# Editing a minibinder against the phosphatase SixA

Our target was SixA from Ketobacter, a phosphohistidine phosphatase. Its site consisted mostly of loops rich in charged and polar residues, alongside a more hydrophobic patch formed by a helix and a neighbouring loop.

The target sequence, possibly one domain of the protein: MRHGDAESSARTDSERPLSEQGKAEAASMVQYLIAEPPVNLLVSPYLRAQQTAAIVLSGLEKNGFKPDVQTTPNITPDDNPREIIAKLSDMSDGPLMIVSHNPFVSLLVSLLTQGHTQVGMAMATASIACVTADVWELGAADLHWYNTPSI

The 88-residue starting binder: MPRERVEIVRIEYRQVPGPDGDRLRFTVYLLDERGEEHVREVSVPAEWGRFMNDDDIRSLVNDKVNRDFGLEADVDPDAPVERLPDER

Predicted structure:
């Protein structure tokens, strides 16, 4: 999941909060998570990612789901998606959601589905790409679905 | 040693040739605590450009400047981001 739309005004980039549009975007995505609920969330330490995760978590909890939530320092904009891919096989059984930023999330989807980043789609704010694989290796995943906010 | 605090006040970028394919080269304009201007360069594979708007570029460049140069950079959220003509 990419964080929702963020305010352009803040003291630092990492402290840029969600806009009202970004909050509405994140809330609108809960419907897709209820159908295939994650058991774990990995969330970037940046405020816009934390706020996005808090909104979707609230919606999941209202529907009886209680995923584990972890702040993860290595999924910020300049971090290397290959590092998280190397760890996916060692993570818990069940659906995992990563809440992060472009280019990280878009590169991650491209690496998992194609094994390279030479072509791909830029993920929209608050969008969710769901990928499935038998093994978590470069190019071994299929894009199951991709949903964007309708608002 | 405390990291030097800087403000990123402008970003310019262009596509350039590289040994492993084309890259986006960012020219990053910094303002230090004395009000002096500095220039740094960072780069990414050219294909990453399709995944980023100007806000994504500001965030990426901020992180990269801090990592590559050991700085405490804070990007101005209104810092101009300008794509220049590609290098021939």
């Amino acid at each position: 999941m990419r964080h929702g739309d963020a305010e352009s005004s803040a003291r630092t980039d990492s402290e840029r909060p969600l806009s009202e549009q970004g909050k509405a975007e994140a809330a609108s995505m809960v419907q897709y998570l209820i159908a295939e609920p994650p058991v774990n969330l990995l969330v970037s330490p940046y405020l816009r990612a934390q706020q996005t995760a808090a909104i979707v978590l609230s919606g999941l909890e209202k529907n009886g789901f209680k995923p584990d939530v972890q702040t993860t320092p290595n999924i910020t904009p300049d971090d290397n998606p290959r590092e998280i891919i190397a760890k996916l096989s060692d993570m818990s059984d069940g659906p995992l959601m990563i809440v992060s930023h472009n280019p990280f999330v878009s590169l991650l989807v491209s690496l998992l589905t194609q094994g390279h980043t030479q072509v791909g789609m830029a993920m929209a704010t608050a969008s969710i790409a769901c990928v499935t694989a038998d093994v978590w290796e470069l190019g071994a995943a299929d894009l199951h679905w991709y949903n964007t906010p309708s608002i | 040693m405390p990291r030097e605090r800087v403000e990123i006040v402008r970003i310019e970028y262009r596509q350039v040739p590289g040994p492993d394919g084309d890259r986006l080269r960012f020219t990053v304009y910094l303002l230090d605590e004395r009000g002096e201007e500095h220039v740094r360069e960072v780069s990414v594979p050219a294909e990453w450009g399709r995944f980023m708007n100007d806000d994504d570029i500001r965030s990426l460049v901020n992180d990269k400047v801090n990592r590559d140069f050991g700085l405490e950079a804070d990007v101005d959220p209104d810092a101009p981001v300008e794509r220049l003509p590609d290098e021939r």

Every structure and every change in binding here came from a computational prediction, and none from an experiment.

At the outset, the binder's first helix laid W48 and F51 against the target's P103 and L107. Its second helix faced the polar surface around the target's D13, R48 and D78, while a strand and loop reached toward S8 and T12. Each variant was compared with the parent sequence, meaning the best design up to that point.

## E47V and S59N

We began with E47V and S59N, and predicted binding was far weaker. In the parent, E47 on the binder's first helix hydrogen-bonded to the target's T117, and S59 on the second helix did the same with D13 and R48. Valine's side chain cannot hydrogen-bond, and asparagine is bulkier than serine. Either might have mattered, but the variant could not be placed reliably, so its contacts were unknown. We kept the parent.

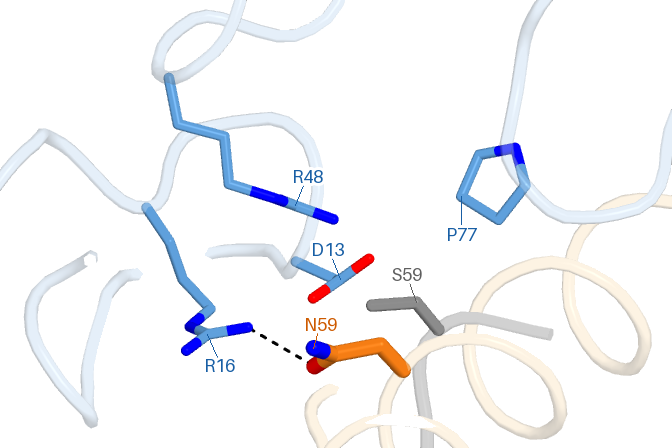
S59N beside the target's D13, R16, R48 and P77, with the old side chain in gray, the new one in orange and target residues in blue. Only one of the repeated predictions is pictured each time, with dashes for its possible hydrogen bonds; the text counts only contacts that most of the models share.

## S59G and L60F

With S59G and L60F, predicted affinity fell sharply. Glycine had no hydroxyl for the target's D13 and R48, and only grazed D13. Next door, F60 spread from the leucine's contact with D78 onto the target's P77 and P103. Meanwhile the binder's W48 left P103, F51 lost its backbone hydrogen bond to N102, and K64 lost its salt bridge to D78. The larger ring may have displaced its neighbours, although the two edits could not be judged separately. Neither was kept.

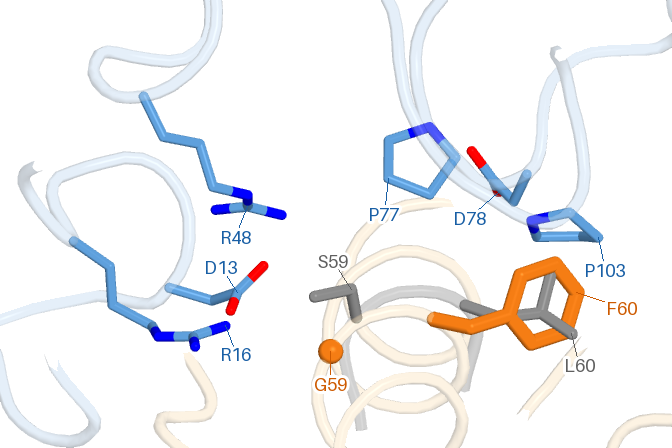
S59G and L60F with the target's D13, R16, R48, P77, D78 and P103.

## S59M

On its own, S59M was predicted to diminish binding greatly. Methionine rested against the target's R48 but replaced neither of the serine's hydrogen bonds. Farther away, the binder's F51 let go of N102 and A122, and R67 lost its bond to the backbone of D78. This single edit suggested that a hydroxyl suited these charged partners much better than a long, greasy side chain. Serine stayed.

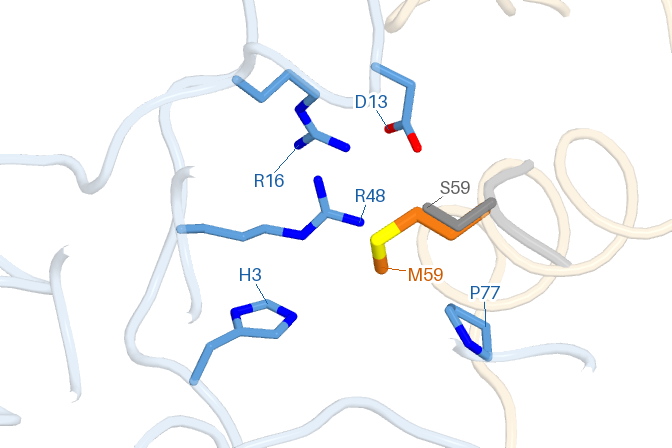
S59M among the target's H3, D13, R16, R48 and P77.

## S59Y and R67K

The modelled interaction got weaker with S59Y and R67K. Tyrosine carries a hydroxyl too, but much farther out: it bonded to the backbone of the target's S8 and leaned on R16, abandoning D13 and R48. Along the same helix, K67 kept a salt bridge to D78 and found Y46, but gave up the arginine's reach to D79 and to the D78 backbone.

Elsewhere the binder's W48 and R50 gained packing, while F51 lost hold of N102, P103 and A122. The new contacts apparently did not make up for the old ones, and both edits were dropped.

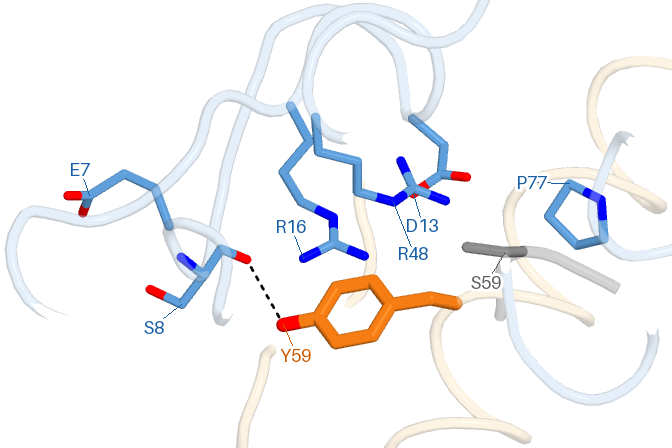
S59Y with the target's E7, S8, D13, R16, R48 and P77.

## D56S and S59L

Next came D56S with S59L, and predicted binding was much weaker. The binder's D56, on the second helix, had formed a salt bridge with the target's R2. Serine removed that charge, while leucine removed the hydroxyl serving D13 and R48. Both losses were plausible causes, but no trustworthy bound arrangement emerged to tell us more. The parent stood.

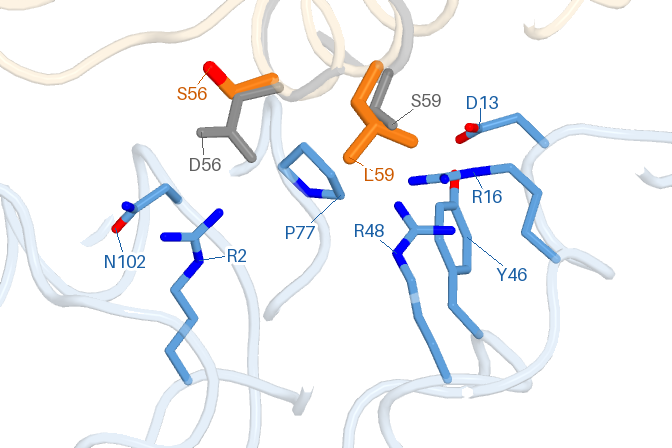
D56S and S59L laid onto the earlier design's pose, with the target's R2, D13, R16, Y46, R48, P77 and N102.

## R50F

R50F left predicted affinity about the same. The arginine, on the binder's first helix, had only brushed the target's loop from Q118 to A122, and phenylalanine likewise just skimmed G120 and A122. One loose contact seemed to have replaced another, and we retained R50.

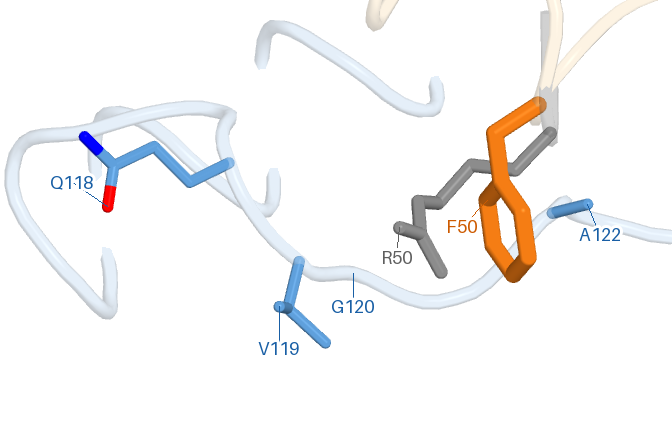
R50F near the target's Q118, V119, G120 and A122.

## V75Y

V75Y, in a binder loop, was predicted to boost binding. Valine had packed only on the target's D13. Tyrosine lay across T12, D13 and R16, and its backbone hydrogen-bonded to the backbone of R11. A broad ring with a polar tip probably suited this charged loop, covering more of it than valine could.

The binder's N62 also settled against D13, and R5 against R11 despite their like charges, while R67 lost some of its contact with D78. This variant became the parent sequence.

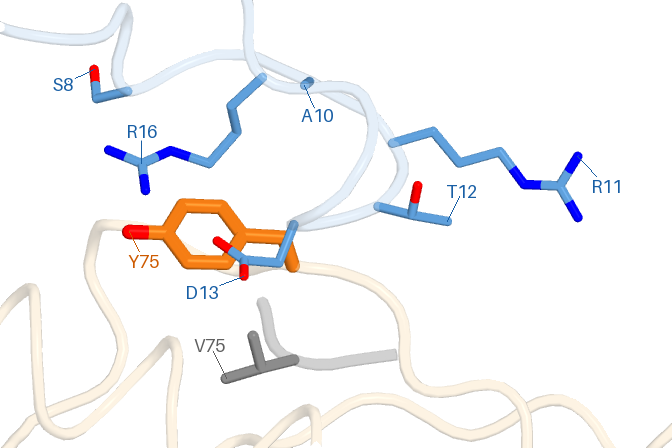
V75Y with the target's S8, A10, R11, T12, D13 and R16.

## P77F

Predicted affinity fell with P77F, in the same binder loop. Both proline and phenylalanine packed on the target's S8, so the larger ring found no new partner. The binder's D55 gained a salt bridge to R16, and R5 stopped packing on R11. These contacts did not clearly explain the result; perhaps proline's rigidity had helped shape the loop. We kept the proline.

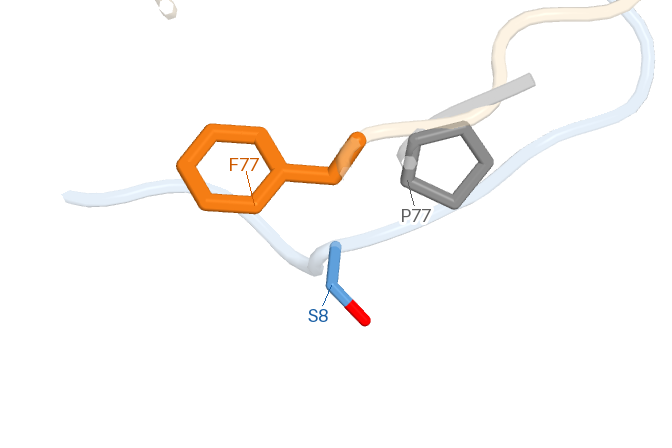
The binder's P77F edit beside the target's S8.

## F51W

F51W made the modelled interaction far weaker. Phenylalanine, on the first helix, sat among the target's P103, S106, L107, G120, M121 and A122. Tryptophan touched all of these and added V119, while the binder's R50 lost its own packing on V119. The contacts alone hardly accounted for so large an effect. The double ring may have been too wide to sit comfortably there, and F51 remained.

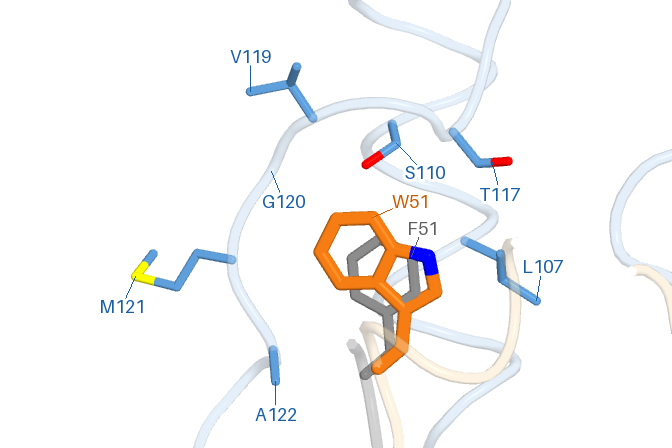
F51W with the target's L107, S110, T117, V119, G120, M121 and A122.

## R67M and P77E

For R67M with P77E, predicted binding was far weaker. The binder's R67 had formed salt bridges with the target's D78 and D79, whereas uncharged methionine made no lasting contact. E77 still touched S8, but without proline's constraint on the backbone. The binder's Y75 gained a hydrogen bond to D13, while R5 and R50 lost packing. Losing a positive charge beside an acidic loop was a likely cost, though the proline edit could also have contributed. Neither edit went forward.

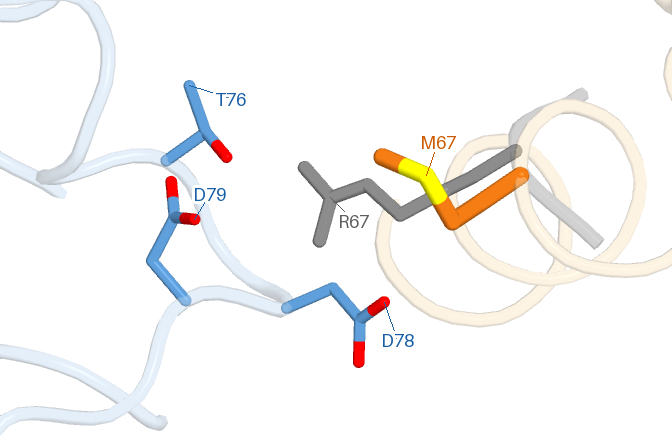
R67M facing the target's T76, D78 and D79.

## E47D and R50Q

Predicted affinity rose with E47D and R50Q, both on the first helix. The shorter D47 preserved the hydrogen bond and packing with the target's T117. In this parent, R50 bonded to the backbone of Q118 and packed on Q118 and V119. Glutamine kept the V119 contact and hydrogen-bonded to the backbone at T117, Q118 and G120.

An amide can both donate and accept hydrogen bonds, which may have suited the loop's exposed backbone. The binder's D68 also no longer lay close to the like-charged D78. The edits had come as a pair, and both entered the parent sequence.

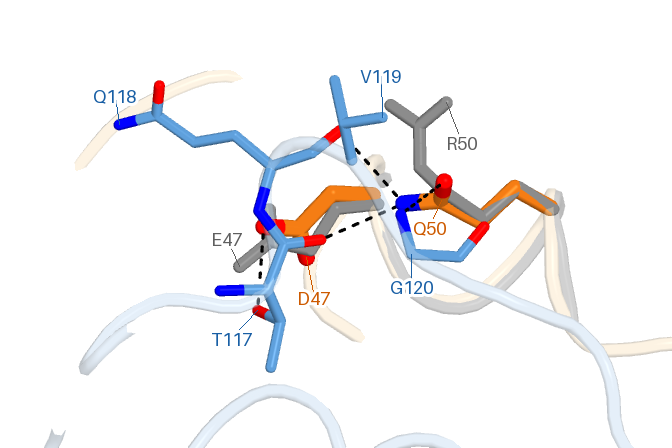
E47D and R50Q along the target's T117, Q118, V119 and G120.

## D63P and D74E

Together, D63P and D74E were predicted to diminish binding. On the second helix, D63 had hydrogen-bonded to the target's Y46, T76 and D78 backbone, although it sat near the like-charged D13. Proline kept only packing on D78, and it tends to distort helices. Consistent with that, the binder's nearby N62, K64 and R67 all lost contacts. On the binder's fourth strand, the longer E74 scarcely reached R11, with which D74 had formed a salt bridge. Either edit could have been responsible, and we dropped both.

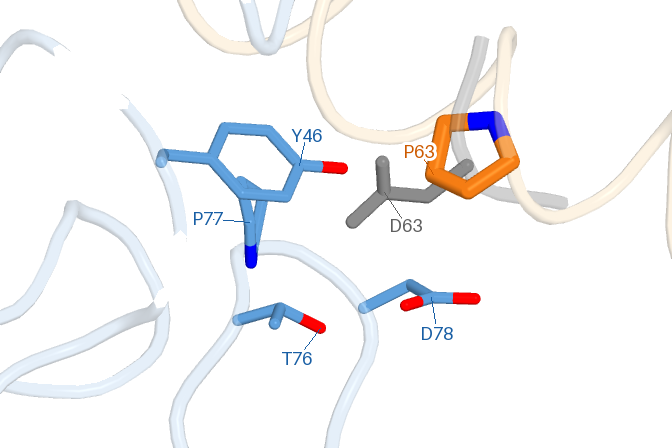
D63P with the target's Y46, T76, P77 and D78.

## N53D

N53D made no real difference to predicted binding. This position lay in the loop between the binder's helices, where neither residue held a steady contact with the target. The added charge apparently had nothing to act on, and N53 stayed.

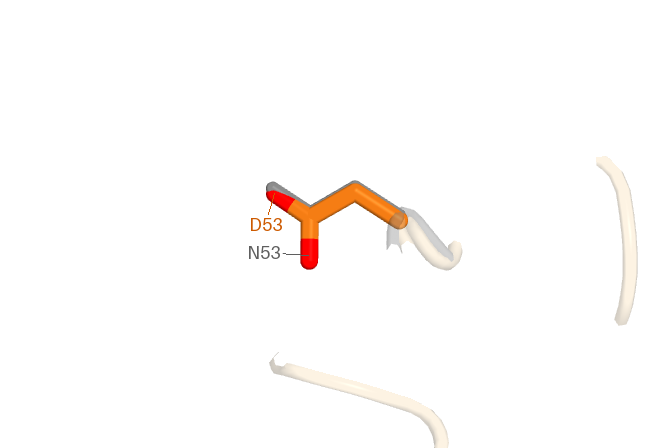
N53D, with no target residue near enough to be drawn.

## F51Y

With F51Y, the modelled interaction was essentially unchanged. Tyrosine kept most of the phenylalanine's packing and added hydrogen bonds to the target's S110 and the backbone of T117 and G120. It lost the A122 contact and the backbone bond to N102. Those changes, and the cost of taking a hydroxyl out of water, may have cancelled out. We kept F51, but this pocket seemed to accept a single ring with or without a polar tip.

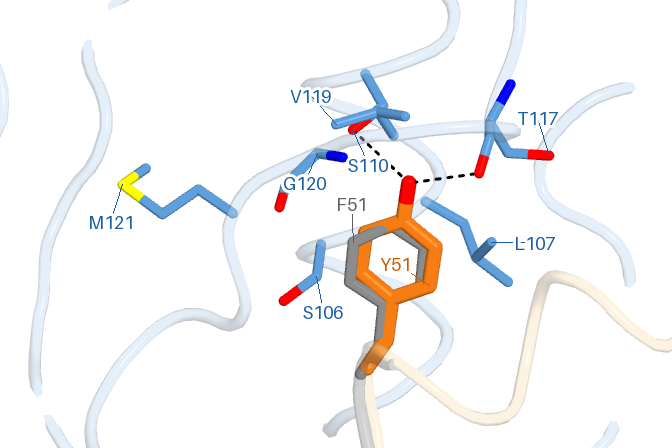
F51Y with the target's S106, L107, S110, T117, V119, G120 and M121.

## D63Q

Predicted binding was stronger with D63Q. Glutamine retained the hydrogen bonds to the target's T76 and D78 backbone, along with packing on D78, but gave up Y46 and P77. It also removed the negative charge beside the target's D13. Elsewhere, the binder's D55 formed a salt bridge with R16, and L60 packed on the target's P77.

The likely benefit was relief of repulsion with useful hydrogen bonds intact. Proline had also removed the charge, but could supply no such bonds. D63Q joined the parent sequence.

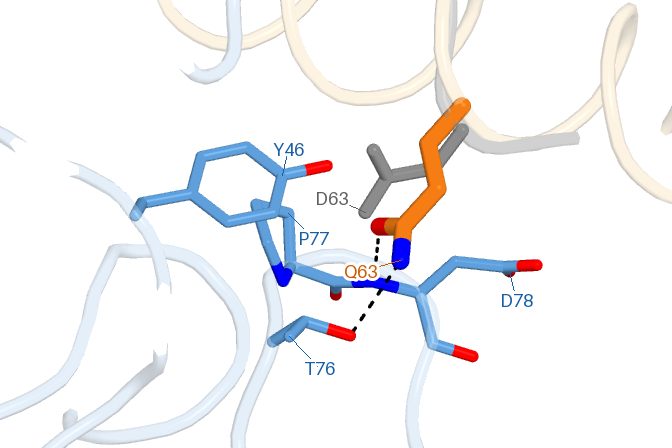
D63Q with the target's Y46, T76, P77 and D78.

## D47E

Restoring glutamate with D47E left predicted affinity roughly level. Both acids hydrogen-bonded to and packed on the target's T117, and the longer one also touched Q118. Since either length served, the earlier paired gain probably owed more to R50Q. We kept D47.

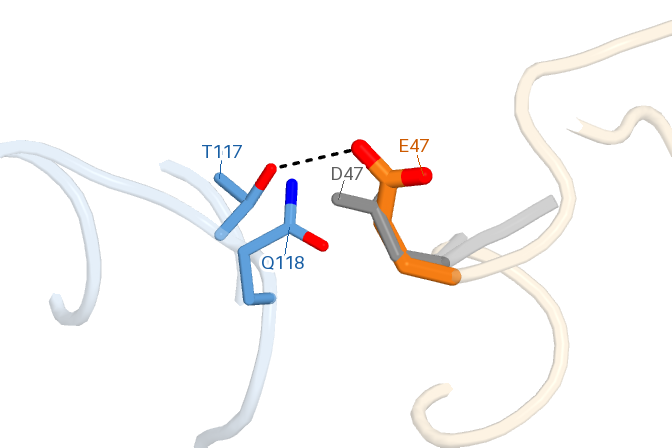
D47E beside the target's T117 and Q118.

## What the predictions favor against SixA

The best design carried E47D, R50Q, D63Q and V75Y. Its predicted binding was far stronger than the starting design's, and its interface was modelled with confidence.

Its sequence: MPRERVEIVRIEYRQVPGPDGDRLRFTVYLLDERGEEHVREVSVPADWGQFMNDDDIRSLVNQKVNRDFGLEADYDPDAPVERLPDER

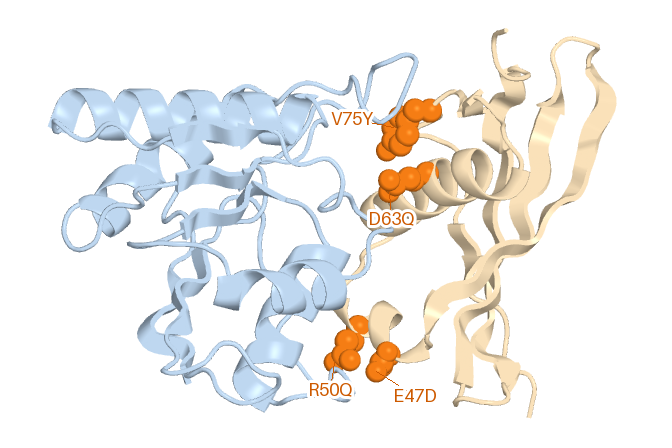
The whole final complex, with the target in pale blue, the binder in pale orange and side chains that differ from the start as orange spheres.

At the hydrophobic patch around the target's P103 and L107, the predictions favored phenylalanine or tyrosine at binder position 51, supported by W48 and M52, which were never varied. Beside it, they favored glutamine at 50 for the target's loop backbone, and accepted either acid at 47 for T117.

On the polar surface, they favored serine at binder position 59 between the target's D13 and R48, neutral glutamine at 63 near T76 and D78, and tyrosine at 75 across the loop from R11 to R16. Proline at 77 was worth keeping. The binder's K64 and R67 met the target's acidic loop, and D55, D56, E72 and D74 met its arginines, though none of these charges was tested alone.

The clearest things to avoid were tryptophan at 51, phenylalanine at 77, a negative charge at 63 and replacing S59, since every variant without that serine had weaker predicted binding. Proline in the second helix and loss of the charge at 67 were also suspect, on the evidence of paired edits. Throughout, the predictions favored side chains matched in size and polarity to their partners, and extra contact alone was no guarantee of a gain.